User: The target is a putative spermidine/putrescine transport system ATP-binding protein from Hyphomicrobiales.

Target sequence: MNASQDKAVQVDSVCRRYGDVMAVDDVSFEVGHGEFVSLLGPSGCGKTTTLRMIAGFIMASDGTIRVNGRDVTYLPPEKREVGFVFQNYALWPHMTVAENVAFGLKLRKRDRAFIARKIEESLGVTGLSGYEDRLPRQLSGGQQQRVALARALAL

Starting binder: RPARAYLLEVERGGETHTALFPVPASEAGPAVFLRIAERLFESEDWEATSAEARRLVEELRRR

Modelled complex:
């Protein structure tokens, strides 16, 4: 029986503590392939903290997180096979579109040819070919959103 | 076939909305992700847009 391998994401009894404050308290859920899940609750109930723990930007204090059946609880973000996108993450205003898209790849020290290819591919998919040298202030709000999406796709 | 799980945060009307959905690792995956993400980022009706997104993700899985 391989039912657990049919889930894309599994969160099992996950907690996050900041000193004496329990920001996330014993959260469990699963996301199957072909499913779309929205975490519900008021501001401050731990929705964003939970998402960031799945992505690896915040480490869980307890519990287990699996992606495609693999335990990723202690893996860094780039090893988890997840893409995380904030709508409210500002683009770097002094960096071009290409530089914004390449930011995470440069932090991971990818070679120049790989970065150039990923920039071209992700800008192509998001309809931003030819905008490589533009700054965020030269873009519409919709185009700025597409740069943020291209940045997530490039990783 | 492993899927890539996408995690989105969208702030609307003082509330943070979240979405988590897997997309198959195929050539069609990035295009579906882009369509869903753009609709969610621009949505004035999270519930209706989430329902549409759910249908797209389910349809993609069947293929």
């Amino acid at each position: 029986m391989n039912a657990s391998q049919d889930k894309a994401v599994q969160v099992d009894s996950v907690c996050r503590r900041y000193g004496d404050v329990m920001a996330v308290d014993d959260v469990s859920f699963e996301v199957g392939h072909g499913e779309f899940v929205s975490l519900l609750g008021p501001s401050g109930c731990g929705k964003t903290t939970t998402l960031r723990m799945i992505a690896g930007f915040i480490m869980a204090s307890d519990g287990t997180i699996r992606v495609n059946g693999r335990d990723v609880t202690y893996l860094p973000p780039e090893k988890r096979e997840v893409g995380f996108v904030f709508q409210n993450y500002a683009l770097w205003p002094h960096m071009t579109v290409a530089e914004n898209v390449a930011f995470g790849l440069k932090l991971r020290k990818r070679d120049r040819a790989f970065i150039a290819r990923k920039i071209e591919e992700s800008l192509g998919v998001t309809g931003l070919s030819g905008y490589e040298d533009r700054l965020p202030r030269q873009l519409s709000g919709g185009q700025q959103q597409r740069v943020a999406l291209a940045r997530a796709l490039a990783l | 076939r492993p899927a890539r799980a996408y995690l989105l945060e969208v702030e609307r009307g003082g509330e943070t909305h979240t979405a988590l959905f897997p997309v198959p690792a195929s050539e069609a995956g990035p295009a579906v992700f882009l369509r869903i993400a753009e609709r969610l980022f621009e949505s004035e009706d999270w519930e209706a847009t989430s329902a549409e997104a759910r249908r797209l993700v389910e349809e993609l899985r069947r293929r």

Advisor: All structures and binding outcomes here are computed predictions, not measurements.

User: The first step changes the binder's A to V at position 5 and P to A at position 30. A5 pairs backbones with target G83; P30 grazes target V125 and L153. Does predicted affinity improve?

Advisor: Yes, predicted affinity improves greatly, making this the parent sequence. V5 keeps the pairing and packs against target V9 and V82, while A30 only brushes L153. Added hydrophobic packing is a plausible reason, though neither mutation is tested alone.

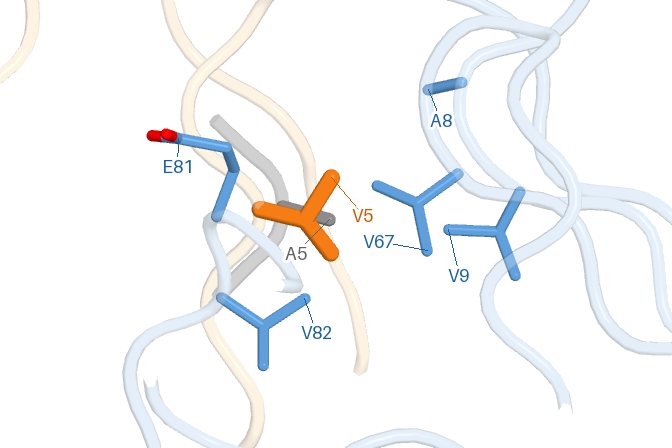
A to V at position 5 near target V9 and V82, with the old side chain gray, the new orange and target residues blue. These views use one predicted model apiece and draw its polar contacts as dashes; the text follows the consensus of the predictions, so the two can differ.

User: Next come L to W at position 8, E to D at position 9 and R to K at position 54. L8 touches target V85, E9 salt-bridges target R52, and R54 rests on target F36. Is the modelled binder stronger or weaker?

Advisor: Much weaker in the model. W8 still touches target V85, but D9 loses the salt bridge and K54 hardly meets F36. Aspartate may be too short to reach.

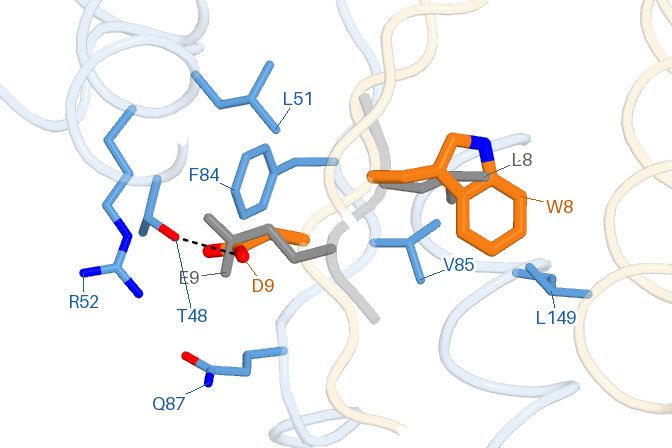
E to D at position 9 and L to W at position 8, near target R52 and V85.

User: Take R to E at position 1 and R to Y at position 4. R1 has no steady contact; R4 hydrogen-bonds to the backbone of target A152 and L155. Is predicted binding better or worse?

Advisor: It is predicted to be worse. E1 grazes target H33, and Y4 shifts to target E81, V82 and G83. Losing arginine's hydrogen bonds may contribute.

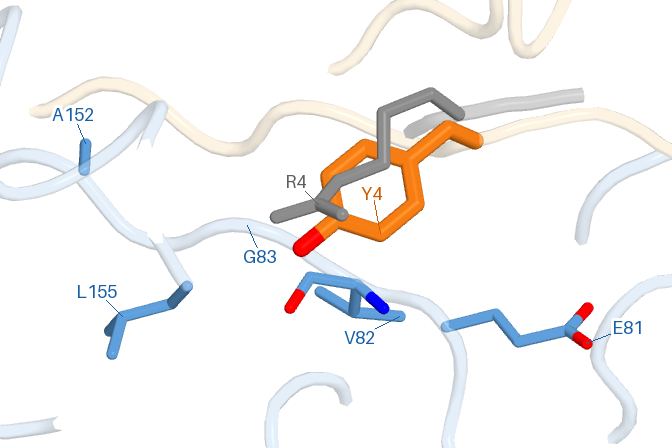
R to Y at position 4, with target V82, A152 and L155.

User: Does modelled binding survive R to Q at position 4, A to R at position 19 and F to L at position 33? R4 holds target A152 and L155, A19 touches target F36, and F33 lies against target V85, L149 and L153.

Advisor: No, modelled binding weakens sharply. No reliable bound arrangement emerges, so contacts cannot explain the loss.

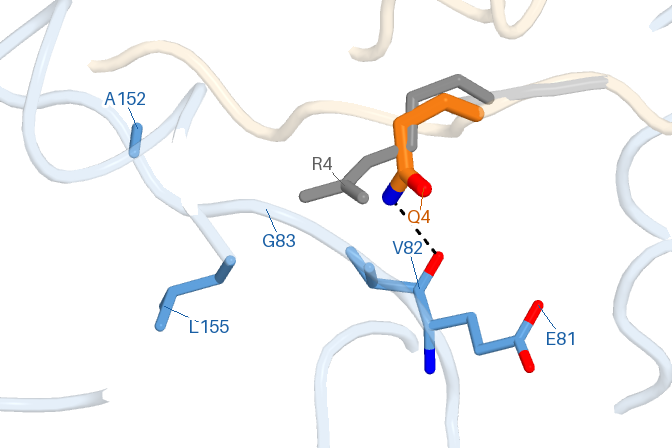
R to Q at position 4, near target A152 and L155.

User: Consider L to K at position 20, F to L at position 21 and I to W at position 36. L20 nestles among target F29, V31, L39 and L51; F21 packs against target F36, which binder I36 skims. Are the predictions favourable or unfavourable?

Advisor: Strongly unfavourable in the predictions, with the binder's placement uncertain. Putting charged lysine into a hydrophobic site is one possible cause.

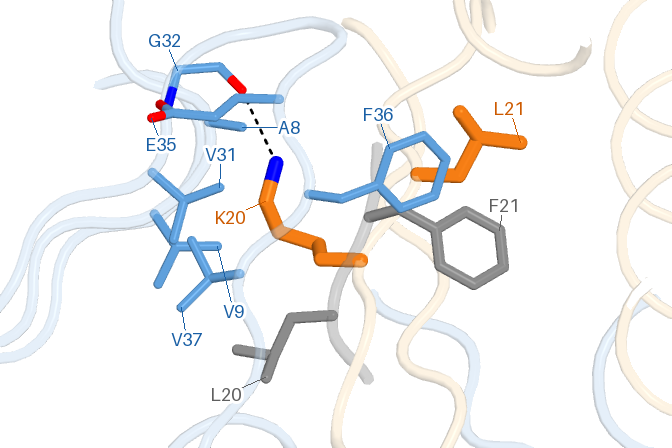
L to K at position 20 and F to L at position 21, near target V31 and F36.

User: Do Y to I at position 6, L to I at position 20 and A to V at position 53 bring a predicted affinity gain? Y6 touches target G83 and A152, L20 fills that hydrophobic site, and A53 meets target F36.

Advisor: No, they reduce predicted affinity. I6 loses target G83 and I20 loses L39, while V53 keeps F36. Side-chain shape may matter alongside hydrophobicity.

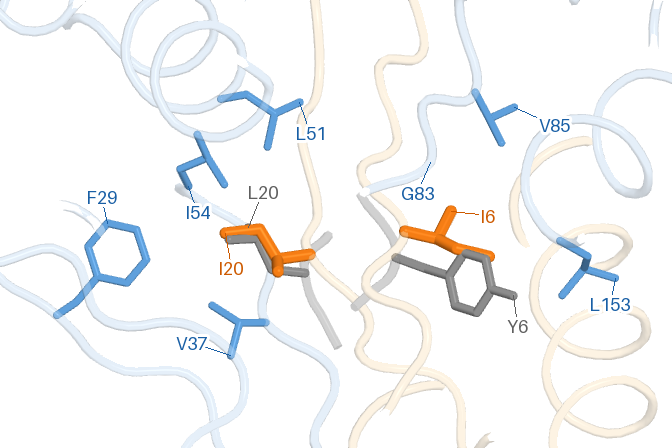
L to I at position 20 and Y to I at position 6, near target F29, L51 and G83.

User: Would L to N at position 7 and F to Y at position 41 improve computed affinity? L7 sits among target L51, I54, A55, V82 and F84; F41 touches target V85, Q87, Q145 and L149.

Advisor: No, computed affinity drops steeply. N7 hydrogen-bonds to target L51's backbone but loses I54, A55 and V82. Y41 gains target Y89 but leaves Q87 and L149. Polar groups probably suit these greasy surfaces poorly.

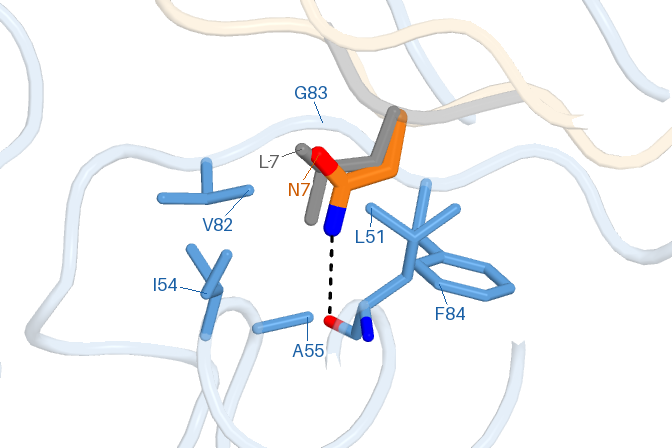
L to N at position 7, among target L51, I54, A55 and F84.

User: Now pair Y to I at position 6 with V to N at position 57. Y6 touches target G83 and A152; V57 covers target G34, E35 and F36. Is the predicted binder stronger or weaker?

Advisor: The prediction is a weaker binder. I6 trades target G83 for L153, and N57 retains only G34. Reduced cover over target F36 may contribute.

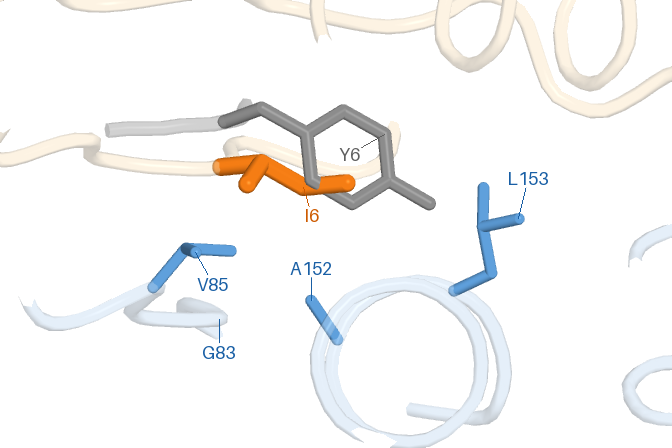
Y to I at position 6, near target G83, A152 and L153.

User: Try R to L at position 4, Y to F at position 6 and T to A at position 18. R4 holds target A152 and L155, Y6 touches target G83 and A152, and T18 contacts target S38, L39, K47 and L51. Is modelled binding better or worse?

Advisor: Worse in the model. L4 loses its hydrogen bonds, F6 keeps its contacts, and A18 pairs backbones with target L39 and touches L51. The loss at position 4 is a plausible cause.

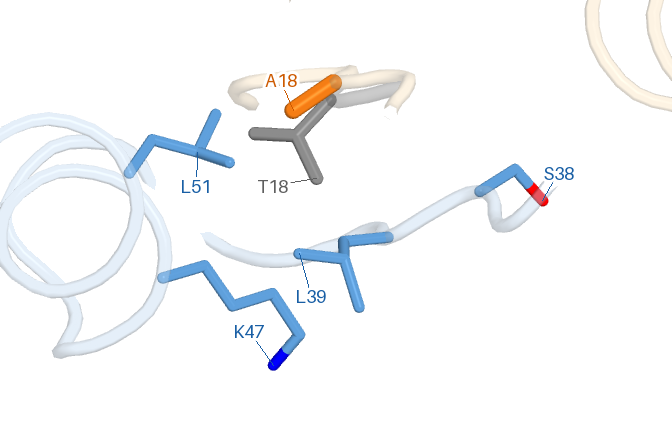
T to A at position 18, with target S38, L39, K47 and L51.

User: Does predicted binding survive T to A at position 18, P to A at position 22 and A to M at position 37? T18 has those same contacts, P22 touches target A8 and H33, and A37 meets target L149.

Advisor: Yes, and predicted binding improves, so all three enter the parent sequence. A18 pairs backbones with target L39, A22 does so with G34 and E35, and M37 reaches V85 as well as L149. Unlike proline, alanine has a backbone NH to donate, which may extend strand pairing. The credit cannot be divided.

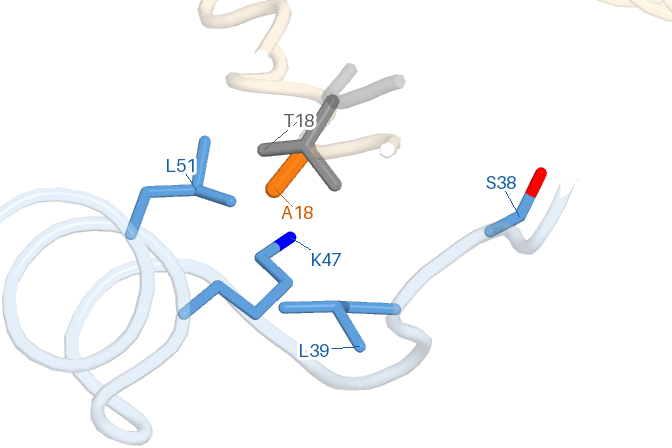
T to A at position 18, beside target L39, K47 and L51.

User: Are E to S at position 9 and F to N at position 21 predicted to be favourable or unfavourable? E9 touches target T48 and salt-bridges R52; F21 lies against target F36.

Advisor: Unfavourable, by prediction. S9 keeps only backbone pairing, while N21 still touches target F36. Losing the charge pair or the aromatic ring could explain it.

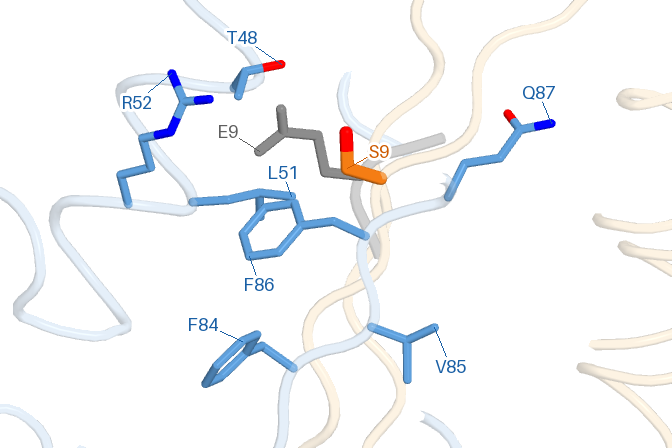
E to S at position 9, near target T48 and R52.

User: Is there a computed affinity gain from A to S at position 3, L to I at position 8 and R to H at position 12? A3's backbone bonds to target N68, L8 touches target F36 and V85, and R12 has no steady partner.

Advisor: Yes, computed affinity improves, and this becomes the parent sequence. S3 adds a hydrogen bond to target H33, I8 makes only glancing contact, and H12 stays free. The serine hydroxyl may help, but it is never tested alone.

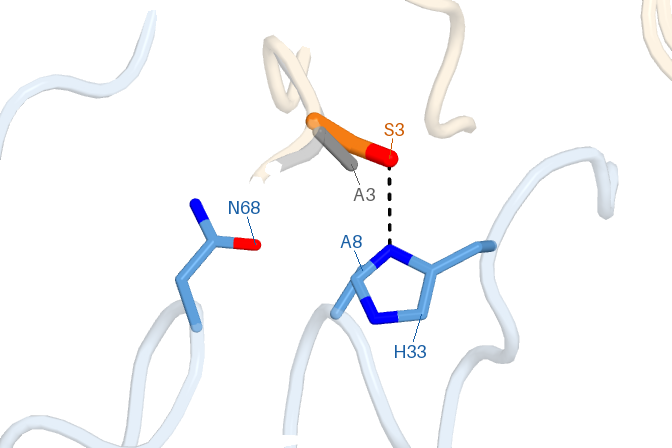
A to S at position 3, with target H33 and N68.

User: Do I to W at position 8, T to H at position 16 and A to L at position 30 improve predicted affinity? I8 grazes target L51 and V85, T16 hydrogen-bonds to target K47 and Q87, and A30 brushes target L153.

Advisor: No, predicted affinity falls sharply. W8 meets target F36, H16 swaps Q87 for T48, and L30 still only brushes L153. Binder F33 and L34 each lose some packing, so the added bulk may unsettle their helix.

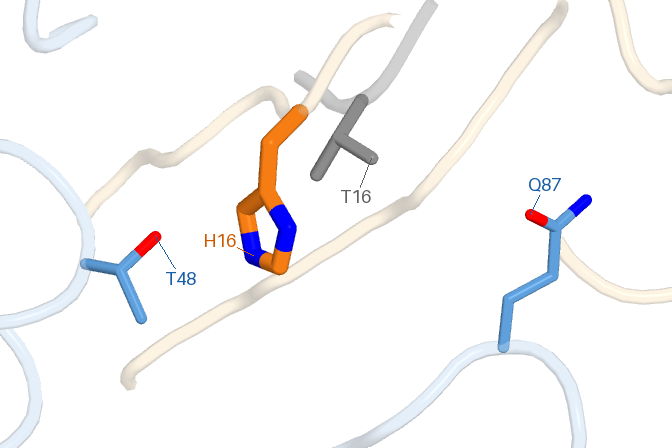
T to H at position 16, near target T48 and Q87.

User: Take E to F at position 9, A to V at position 53 and R to I at position 54. E9 bonds to target T48 and R52; A53 and R54 touch target F36. Is the modelled binder stronger or weaker?

Advisor: Far weaker in the model. V53 and I54 keep target F36, while F9 packs against L51 and F86 without the salt bridge. Hydrophobic contact apparently cannot replace glutamate's polar bonds, though the other mutations may contribute.

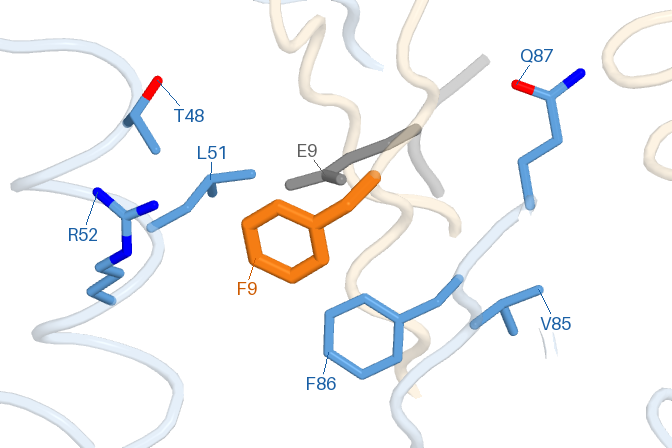
E to F at position 9, among target L51, R52 and F86.

User: Do P to G at position 2 and Y to F at position 6 leave predicted binding better or worse? P2 rests on target N68; Y6 touches target G83 and A152.

Advisor: Predicted binding is worse. F6 keeps its contacts, but G2 hardly touches the target. Flexible glycine may loosen this end of the binder.

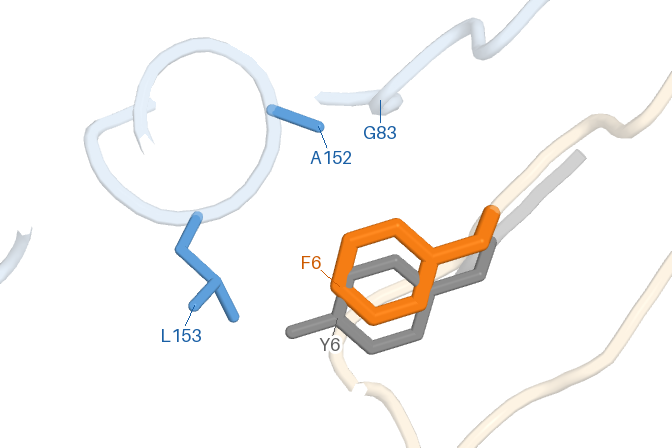
Y to F at position 6, beside target G83 and A152.

User: Does computed binding survive R to Y at position 4 and A to R at position 19? R4 bonds to target A152 and L155; A19 touches target F36.

Advisor: No, computed binding weakens greatly. Y4 loses target A152 but bonds to V82, G83 and L155, and R19 adds a bond to S38. These contacts do not readily explain the drop.

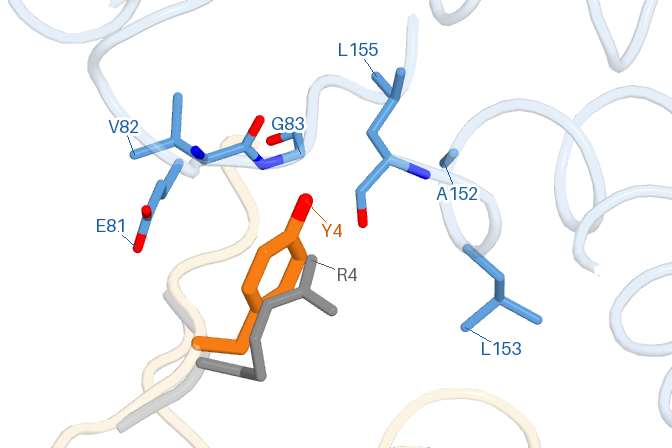
R to Y at position 4, among target V82, G83 and L155.

User: Is R to Y at position 4 with S to G at position 50 favourable or unfavourable in the model? R4 holds target A152 and L155; S50 lies against target F36.

Advisor: Very unfavourable in the model. Y4 finds no steady partner, G50 scarcely reaches target F36, and binder R54 loses it. Glycine may destabilise that helix.

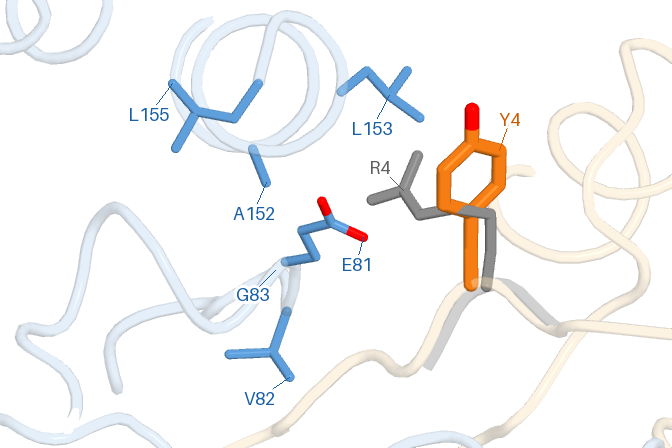
R to Y at position 4, near target A152 and L155.

User: Do P to Q at position 2 and A to V at position 22 yield a predicted affinity gain? P2 rests on target N68; A22 pairs backbones with target G34 and E35.

Advisor: No, they greatly reduce predicted affinity. Q2 only skims target N68, while V22 keeps the pairing and adds A8 and H33. Lost proline rigidity or crowding by valine may be responsible.

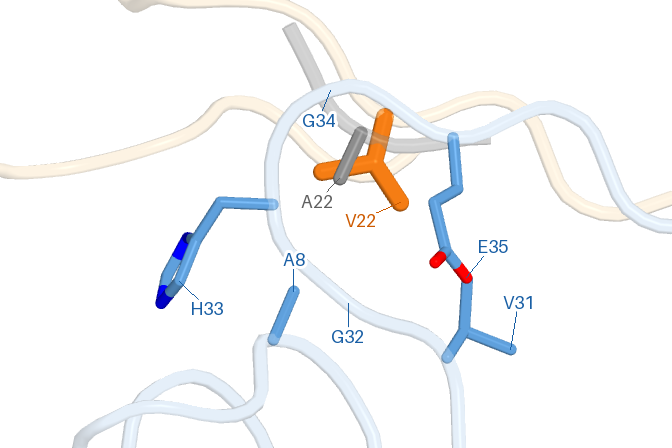
A to V at position 22, near target A8, H33, G34 and E35.

User: Which design is best overall, and what does this target want?

Advisor: The best carries the mutations from steps 1, 10 and 12, and is predicted to bind far better than the start: RPSRVYLIEVEHGGETHAALFAVPASEAGAAVFLRIMERLFESEDWEATSAEARRLVEELRRR

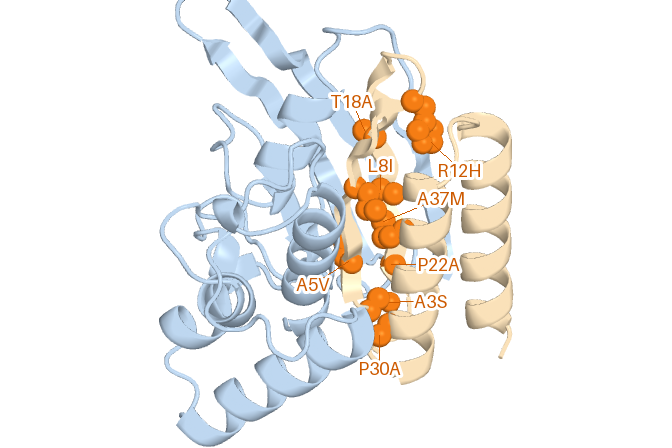
The whole final complex, target pale blue and binder pale orange, with side chains that differ from the start as orange spheres.

The predictions favor two binder strands pairing with target backbone, one along G83 and V85, the other along G34, E35, V37 and L39. Binder V5, L7 and L20 supply hydrophobic packing, with small alanines at positions 18 and 22. Binder F33, L34, M37 and F41 cover the hydrophobic patch around target L149, while binder A19, F21, S50, A53, R54 and V57 surround target F36.

The favored polar contacts are binder E9 with target R52, binder R4 with the backbone of target A152 and L155, and binder S3 with target H33.

Since mutations always come in groups, each preference is an inference. The predictions argue against replacing binder P2, R4, Y6 or E9, against polar residues at positions 7, 20 and 57, and against bulky ones at positions 8 and 19.